Client: A lone histidine sits in a mostly helical binding site on my target, small ribosomal subunit protein bS20 from Cytomitobacter. My binder is an antibody Fv.

The target sequence: MANHTATKKRIRRDLKVRKSNKHDMSKLRTVVKSLKKSIENKENNADLFRKTQAYISKCGQKRIIHPANADRKISKLSKMFHSTV

The starting design: VH: EVQLQESGPSLVKPSQTLSLTCSVTGDSKKRRYRSWIRKFPGNKLEYMGYITRSGSPYYHPSLKSRISITRDTSKNQHYLQLSSVTTEDTATYYCANYTGDYWGEGTLVTVSA VL: DIVLTQSPATLSVTPGDSVSLSCRASQSVYSLLHWYQQKSHESPRLLIKYANTLQSGIPSRFSGSGSGTDFTLSINSVETEDFGMYFCQQIFGDPWTFGGGTKLEIK

Co-folded model of the target and the binder:
């Protein structure tokens, strides 16, 4: 029979990781939304742009999103921002 | 056609402040991000910083304590001040737009006693 | 700082040759890399934005490729006007940095 203690440890670890990833995904969506709104309003906020890029990159490194998805987001948002400045 | 032109002294003594002006013509967007870049002897380029649409500057971290980038939108000009210069600041100085589409002709500034 | 290493430092070719210039980043810069040409006594000229987007007015013999850490500028059938310095620039990390350049010269 499988080790009941090992199964419980795996379940607790999975729940902890899922909660952390949900938090990071929510923050990522909020930051990207804020940047897109800033661009639409022609606020040209270079500081927000640079911080958003760094956070997306960090999320890719942490595998919160796939590294290829991080690449696409960074490239797309950079082109969007630079078209306004 | 957008044109940028640097002006200022070509010789500066150590410990003094290097001051340059960039004049922009042919660009109706007078609040476009503007930047300064320099090229050292030996072909090393350094992006020094820029001034944003709101007028807030952004500086290369190694220069932050002694650089100032400002602008006058009514004249379509932006300015570089680099304080406490040494011979290591000898370079050709360029003004440009933020994304590098337009560059000035460049001006050589020599720092020498 | 993100270091961009360009190779070779000097590339000697005959007009008509096709060449590739390399730019390697010390960490991923995604696709946020530009290529510039600088001829003697001129200011830099932007050739390629975002690794592969050819700029208006640049001959179609120029192209760019790569992402992440490895980037290439290609010139099909080099013309005499193409000789000079070529620089890559990353616009991802703070500060923005340039490579040391590749000199393209006539053999």
């Amino acid at each position: 029979m499988a080790n009941h203690t090992a199964t419980k440890k795996r379940i607790r670890r999975d729940l902890k990781v899922r909660k952390s990833n949900k938090h990071d995904m929510s923050k990522l969506r909020t930051v990207v939304k804020s940047l897109k709104k800033s661009i639409e309003n022609k606020e040209n906020n270079a500081d927000l742009f640079r911080k958003t890029q760094a956070y997306i990159s960090k999320c890719g490194q942490k595998r919160i999103i796939h590294p290829a998805n991080a690449d696409r987001k960074i490239s797309k948002l950079s082109k969007m921002f630079h078209s306004t400045v | 056609e957008v044109q940028l032109q640097e002006s200022g002294p070509s010789l500066v003594k150590p410990s003094q402040t290097l001051s340059l002006t960039c004049s922009v013509t042919g660009d109706s967007k007078k609040r476009r991000y503007r930047s300064w870049i320099r090229k050292f002897p030996g072909n090393k380029l350094e992006y020094m910083g820029y001034i944003t649409r709101s007028g807030s500057p952004y500086y290369h971290p190694s220069l932050k304590s002694r650089i100032s980038i400002t602008r006058d939108t009514s004249k379509n000009q932006h300015y570089l001040q680099l304080s406490s210069v040494t011979t290591e600041d000898t370079a050709t100085y360029y003004c440009a737009n933020y994304t590098g589409d337009y560059w000035g002709e460049g001006t050589l500034v020599t720092v020498s006693a | 700082d993100i270091v961009l290493t360009q190779s070779p430092a000097t590339l000697s070719v005959t007009p008509g040759d096709s060449v590739s210039l390399s730019c390697r980043a010390s960490q991923s810069v995604y696709s946020l890399l530009h290529w510039y040409q600088q001829k003697s006594h001129e200011s830099p000229r932007l050739l390629i934005k975002y690794a592969n987007t050819l700029q208006s007015g640049i001959p179609s013999r120029f192209s760019g490729s790569g992402s992440g850490t490895d980037f290439t500028l290609s010139i099909n059938s080099v013309e005499t006007e193409d000789f000079g310095m070529y620089f890559c620039q990353q616009i991802f990390g703070d500060p923005w940095t340039f490579g040391g350049g590749t000199k393209l010269e006539i053999k």

How do the two meet?

Consultant: I mark binder residues HC for heavy chain or LC for light chain; unmarked residues are the target's. Numbering is sequential along each chain, with no antibody scheme. That histidine, His82, lies against HC Tyr98 and HC Thr99 and hydrogen bonds to LC Tyr50. Nearby, Phe81 and Val85 meet HC Tyr33 and HC Tyr98. The light chain covers Ser57 and Ile74, and LC Asp94 forms a salt bridge with Arg50. All structures and binding effects here are predictions and may be mistaken.

Client: What's the binding verdict on HC R32K?

Consultant: Indifferent: no real change is predicted. Arginine and lysine both only graze Val85, so the swap keeps a positive charge at the rim. The starting design remains the incumbent, the best so far, on which each mutant is built.

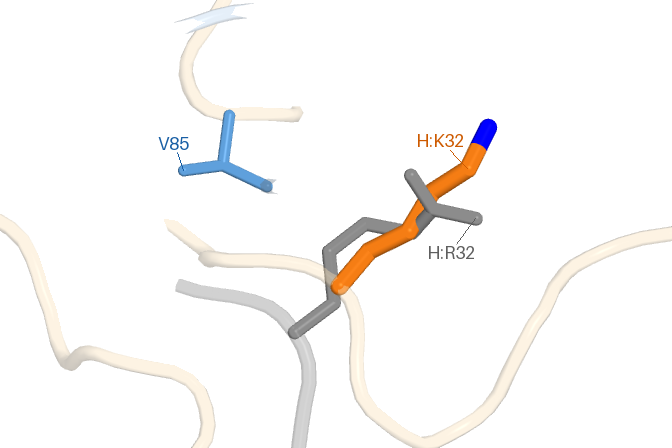
HC R32K beside target Val85, with the old side chain in gray, the new one in orange and the target in blue. In every panel, a dashed line is a polar contact in that particular model; only those that persist from model to model count as bonds in the text.

Client: With HC T99Y, is binding tightened or loosened?

Consultant: Loosened, by the look of the prediction. The small threonine rests against His82, while the tyrosine mutant has no reliable placement on the target. I infer that there is too little room for a ring. The incumbent stays.

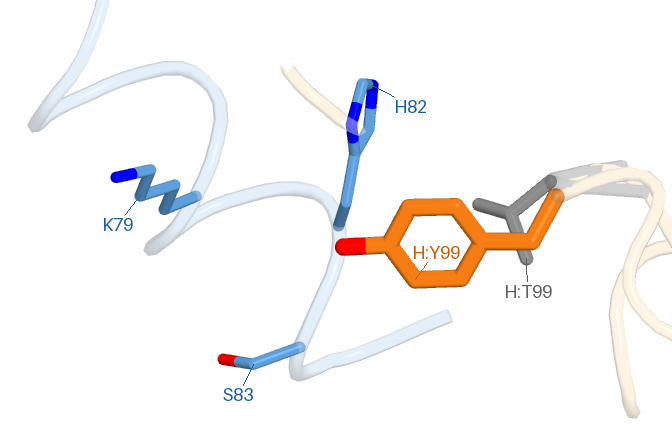
HC T99Y with target Lys79, His82 and Ser83.

Client: Is HC R32L/Y50M neutral as far as binding goes?

Consultant: No, it's predicted to be severely detrimental, and it is dropped. In the incumbent, HC Arg32 brushes Val85 and HC Tyr50 lies against Ala46; the mutant's arrangement is uncertain. Flexible methionine may replace a flat ring poorly, but a charge disappears too, so neither swap can take the blame alone.

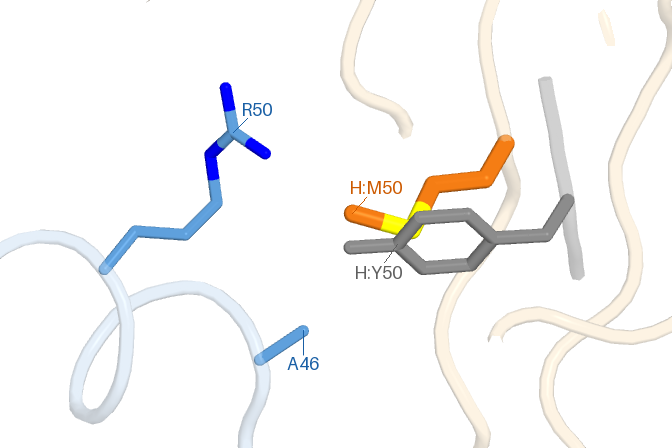
HC Y50M with target Ala46 and Arg50.

Client: If the binder carried HC R32N/LC I91F, would its binding get stronger?

Consultant: No, it is expected to weaken instead, so neither swap stays. HC Arg32 only skims Val85, as LC Ile91 does Ser78 and His82. Phenylalanine might crowd that helix, or the lost charge might matter, but without a dependable structure or separate swaps I can't tell.

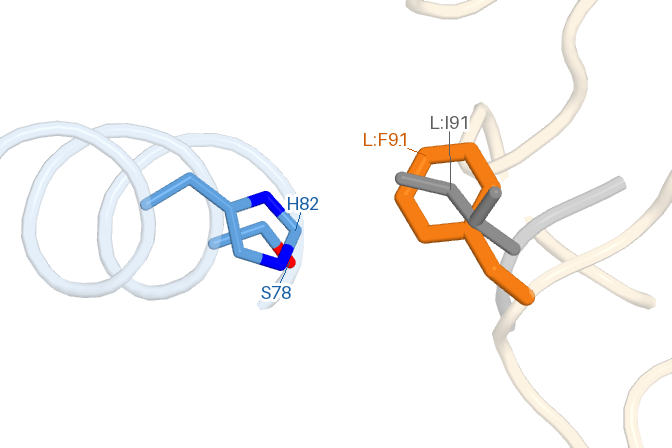
LC I91F with target Ser78 and His82.

Client: Is LC Y30R/Y50Q likely to hurt the interaction?

Consultant: Yes, the prediction is that it hurts badly. LC Tyr30 hydrogen bonds to Ser57 and leans on Asp71 and Ile74, while LC Tyr50 meets Lys79 and hydrogen bonds to His82. The mutant finds no convincing fit. Exchanging both rings for flexible polar chains may cost too much packing, and the incumbent stands.

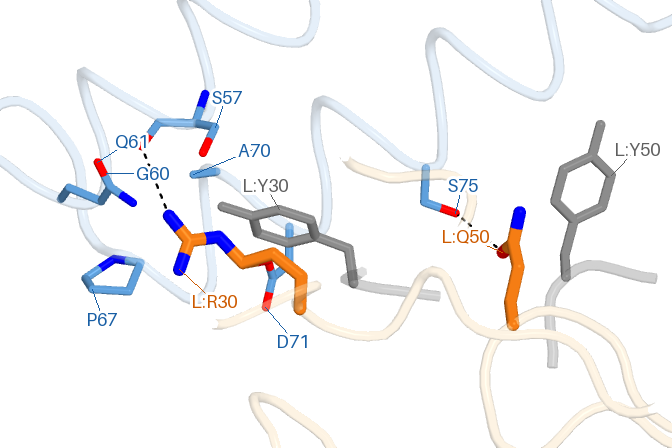
LC Y30R/Y50Q with target residues including Ser57, Asp71 and Ser75.

Client: Comment on whether HC Y58T favors or disfavors binding.

Consultant: It does neither, as modelled, and isn't kept. Tyrosine lies against Arg50, which the shorter threonine scarcely reaches. That suggests this ring's contact contributes little.

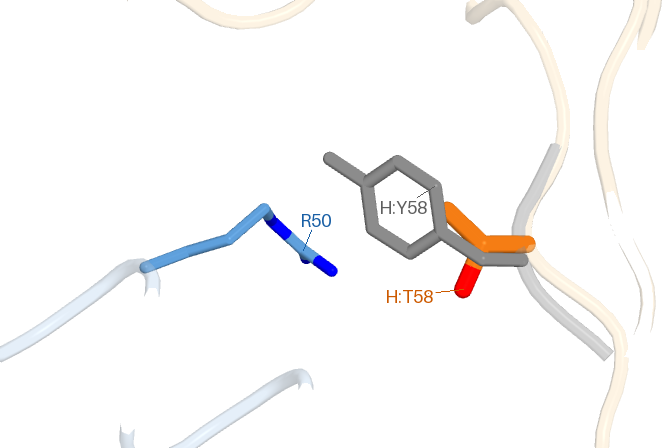
HC Y58T with target Arg50.

Client: What's the binding verdict on LC F92S?

Consultant: Unfavorable: weaker predicted binding. The phenylalanine spans Gln53, Ser57 and Ile74, and with serine the complex is no longer well defined. A small polar side chain presumably can't cover that surface, especially the nonpolar Ile74. The incumbent keeps its ring.

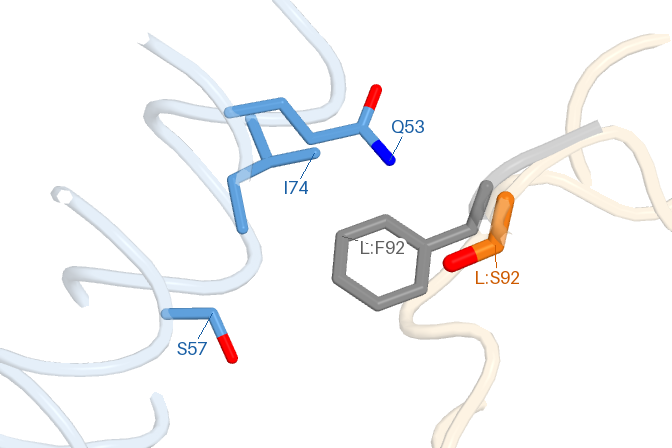
LC F92S with target Gln53, Ser57 and Ile74.

Client: With HC Y98G, is binding tightened or loosened?

Consultant: Seemingly neither, going by the prediction. The tyrosine's packing against Phe81, His82 and Val85 vanishes, as do the LC Tyr50 hydrogen bond to His82 and HC Tyr33's packing against Asn44. However, HC Tyr33 now touches and hydrogen bonds to His82, and HC Ser54 reaches Glu43. Neighbors apparently compensate for the missing ring. The incumbent is unchanged.

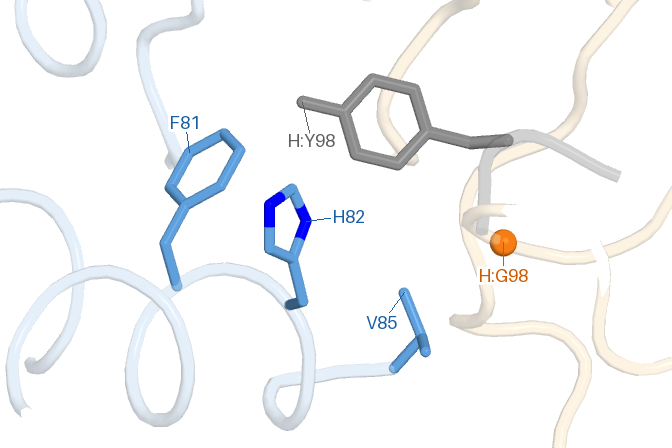
HC Y98G with target Phe81, His82 and Val85.

Client: Is HC Y58F a neutral change for binding?

Consultant: Yes, it's computed to be neutral, so tyrosine stays. The ring still rests on Arg50, though LC Phe92 slips off Gln53. Taken with the threonine mutant, this implies that neither hydroxyl nor ring is essential here.

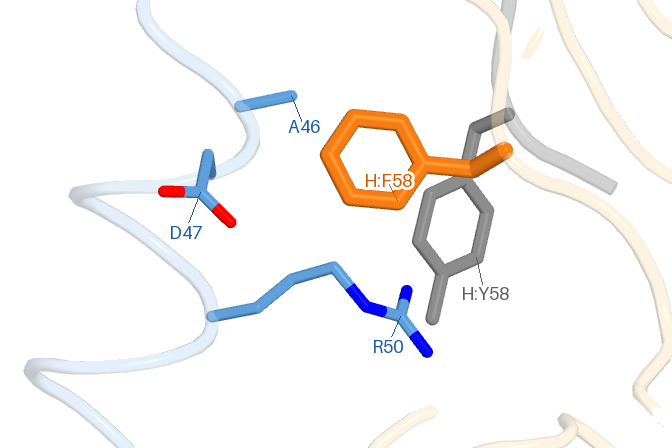
HC Y58F with target Ala46, Asp47 and Arg50.

Client: If the binder carried HC Y33F, would its binding get stronger?

Consultant: Yes, it is predicted to get stronger, and this mutant becomes the incumbent. Phenylalanine keeps the packing against Asn44, Phe81 and Val85, giving up the Ala46 contact and a hydrogen bond to the Asn44 backbone. A hydroxyl must shed water to enter an interface, and beside this nonpolar patch its hydrogen bond may not repay that cost.

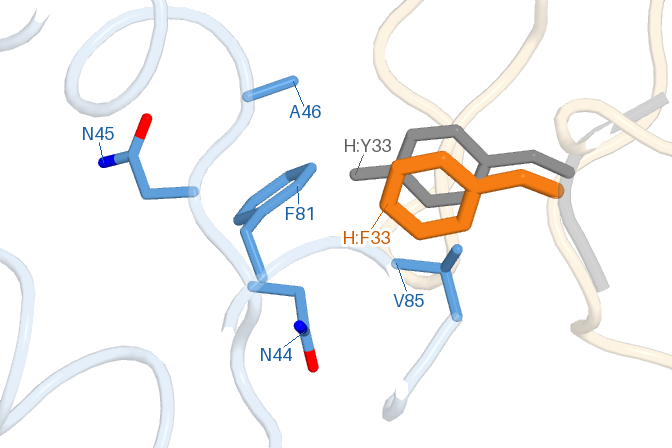
HC Y33F with target Asn44, Ala46, Phe81 and Val85.

Client: Is LC Y50H/F92L likely to hurt the interaction?

Consultant: Yes, a large loss is predicted, and the pair is discarded. LC Tyr50 lies against Lys79 and His82, hydrogen bonding to the latter, while LC Phe92 covers Gln53, Ser57 and Ile74. Both replacements are smaller and might leave gaps, but the mutant gives no trustworthy structure, and this pair alone can't separate their effects.

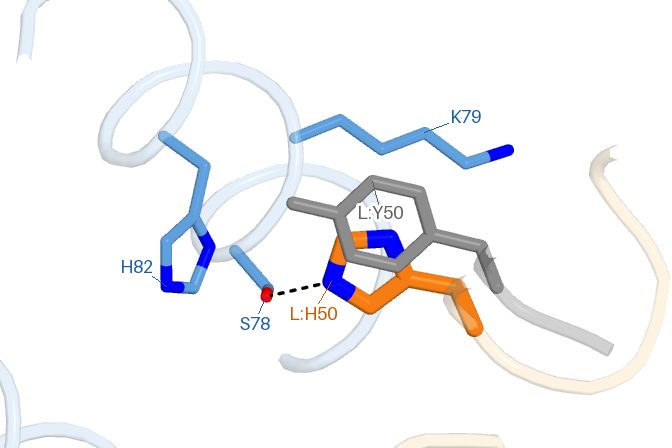
LC Y50H with target Ser78, Lys79 and His82.

Client: Comment on whether LC Q55E favors or disfavors binding.

Consultant: It favors predicted binding and joins HC Y33F in the incumbent. Neither glutamine nor glutamate makes lasting contact with the target. Elsewhere, HC Arg53 picks up Lys42 and LC Ile91 leaves His82, which doesn't really explain the gain. Added negative charge may suit a target so rich in lysine and arginine.

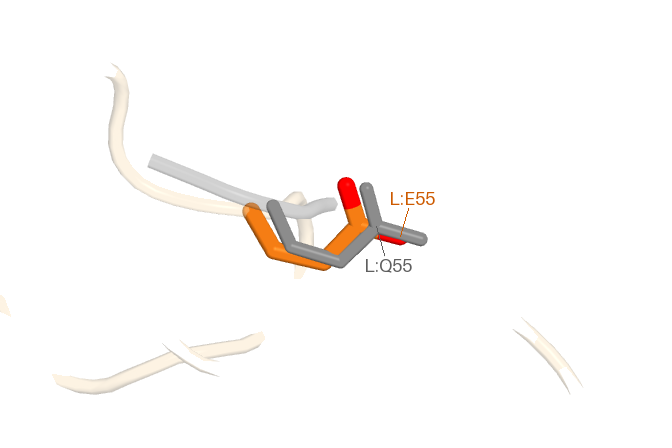
LC Q55E, with no target residue near enough to be drawn.

Client: What's the binding verdict on LC F92L alone?

Consultant: Unfavorable: much weaker binding is expected, so the incumbent holds. Phenylalanine's seat on Gln53, Ser57 and Ile74 gives way to an unresolved arrangement. Since leucine and serine both fall short, the patch seems to need a broad, flat ring beyond mere hydrophobicity. This swap could account for the loss with LC Y50H/F92L, though that doesn't clear the histidine.

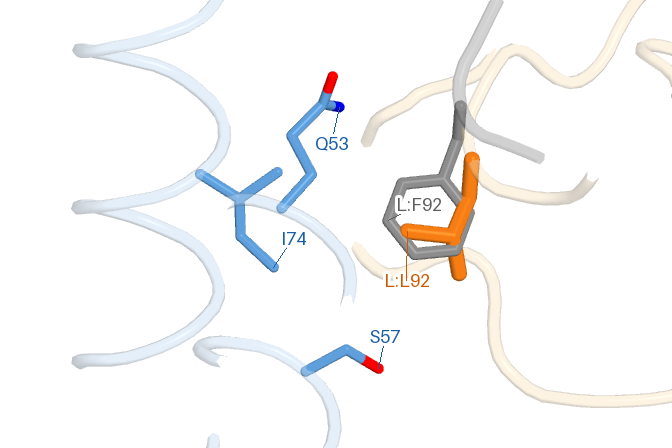
LC F92L with target Gln53, Ser57 and Ile74.

Client: With LC Y30H/L32Q, is binding tightened or loosened?

Consultant: Tightened, by the look of the model, and both swaps enter the incumbent. LC His30 keeps tyrosine's hydrogen bond to Ser57 and its packing against Ser57 and Ile74, and turns the Asp71 contact into a hydrogen bond. LC Gln32 still touches Ile74 and hydrogen bonds to Ser78, which leucine only rests against. HC Arg53 loses its packing with Lys42. Matching the polar groups around Ile74 plausibly helps, but I can't divide the credit.

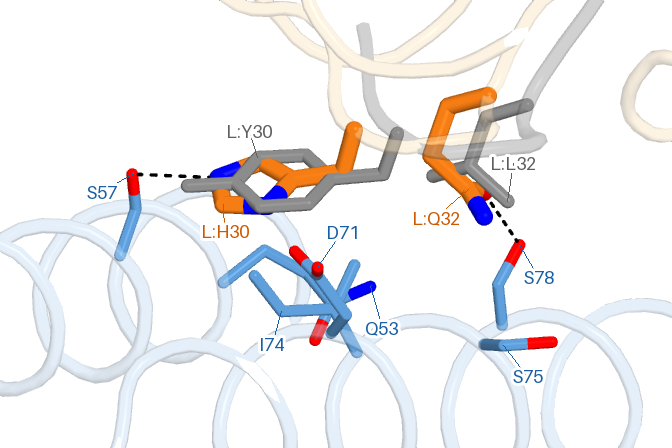
LC Y30H/L32Q with target residues including Ser57, Asp71, Ile74 and Ser78.

Client: Is LC Y50L neutral as far as binding goes?

Consultant: Yes, neutral in the prediction, and it isn't carried forward. Leucine loses the His82 hydrogen bond and only brushes Ser78 and Lys79, while LC Phe92 comes off Ile74. The tyrosine therefore looks dispensable in this incumbent, a caution against blaming its removal for the earlier paired losses.

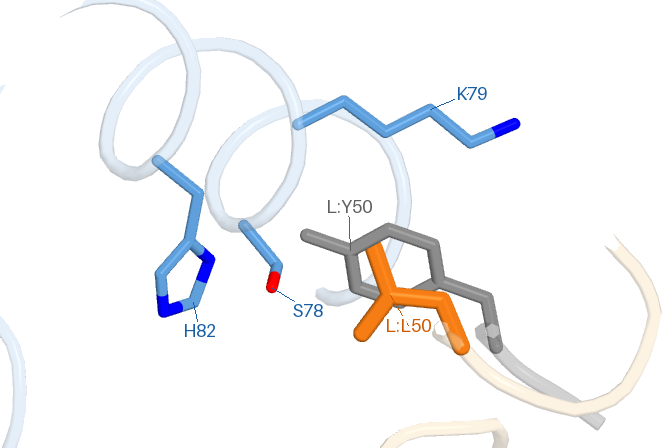
LC Y50L with target Ser78, Lys79 and His82.

Client: If the binder carried HC F33Y, would its binding get stronger?

Consultant: No, it is computed to weaken instead, so phenylalanine stays. Tyrosine regains the hydrogen bond to the Asn44 backbone, and both versions touch Asn44, Phe81 and Val85 and pair backbone to backbone with Val85. Again, the hydroxyl seems to cost more than its bond returns.

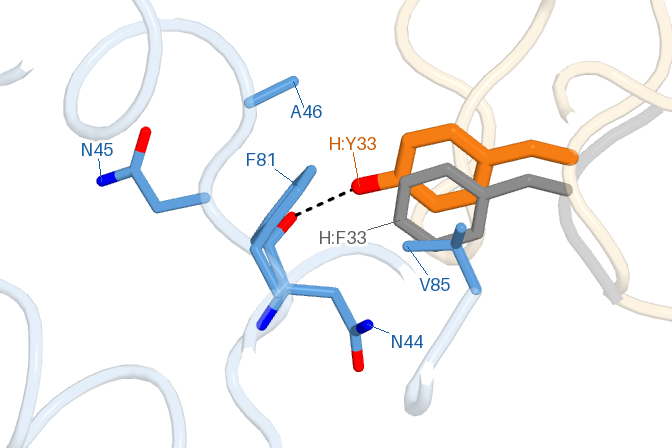
HC F33Y with target Asn44, Ala46, Phe81 and Val85.

Client: Is HC F33L likely to hurt the interaction?

Consultant: Yes, it's predicted to hurt, and it is set aside. Leucine holds only Asn44, losing Phe81 and Val85 along with the backbone pairing. Hydrogen bonds also disappear from HC Arg53 to Asn44 and the Thr84 backbone, and from HC Tyr98 to His82. New packing of HC Arg53 against Asn44, and of LC Tyr50 against Ser78 and His82, apparently can't make up for the ring's reach.

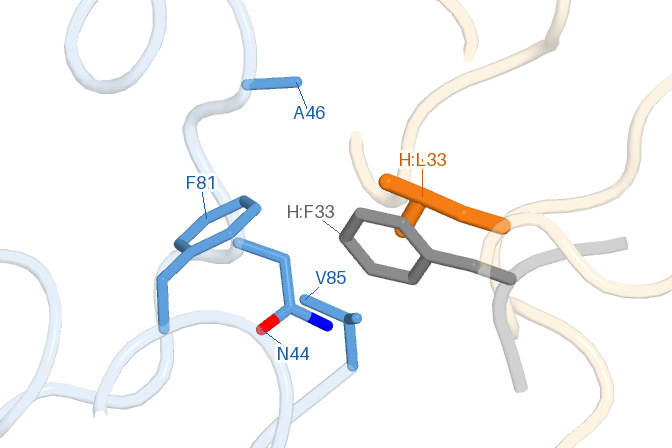
HC F33L with target Asn44, Ala46, Phe81 and Val85.

Client: Which design is best overall?

Consultant: The one carrying HC Y33F and LC Y30H/L32Q/Q55E. Its predicted binding is far better than the starting design's, and its interface is modelled with confidence.

Its sequence: VH: EVQLQESGPSLVKPSQTLSLTCSVTGDSKKRRFRSWIRKFPGNKLEYMGYITRSGSPYYHPSLKSRISITRDTSKNQHYLQLSSVTTEDTATYYCANYTGDYWGEGTLVTVSA VL: DIVLTQSPATLSVTPGDSVSLSCRASQSVHSQLHWYQQKSHESPRLLIKYANTLESGIPSRFSGSGSGTDFTLSINSVETEDFGMYFCQQIFGDPWTFGGGTKLEIK

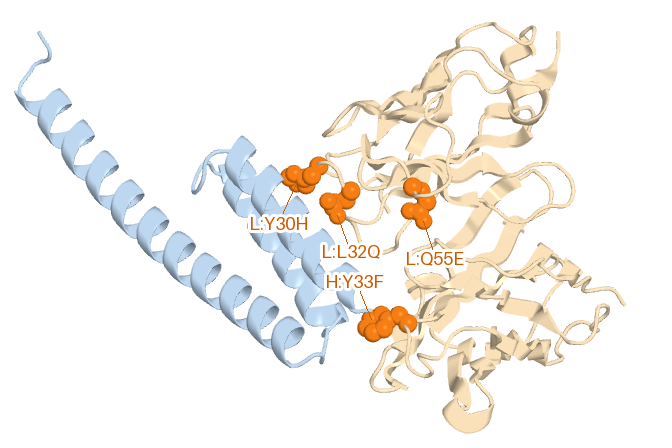
The whole final complex, with the target in pale blue, the binder in pale orange and side chains that differ from the start as orange spheres.

Client: What does this target want from a binder?

Consultant: The predictions favor phenylalanine at HC 33, against Phe81 and Val85, and at LC 92, across Gln53, Ser57 and Ile74. Around Ile74 they favor side chains that both pack and hydrogen bond, with LC His30 and LC Gln32 together engaging Ser57, Asp71 and Ser78. They also prefer glutamate at LC 55, outside direct contact.

In the final model, LC Asp94 and HC Tyr50 hold Arg50, and HC Arg53 hydrogen bonds to Asn44 and the backbones of Lys42 and Thr84, though no single swap tests their worth. HC 58, HC 98 and LC 50 each tolerate a smaller side chain despite touching the target.

The predictions argue against tyrosine or leucine at HC 33, serine or leucine at LC 92, and a bulky tyrosine at HC 99. They also disfavor HC R32L/Y50M, HC R32N/LC I91F and LC Y30R/Y50Q as pairs. Overall, they favor keeping both phenylalanines seated and matching the neighboring polar groups, without assuming that every added hydrogen bond helps.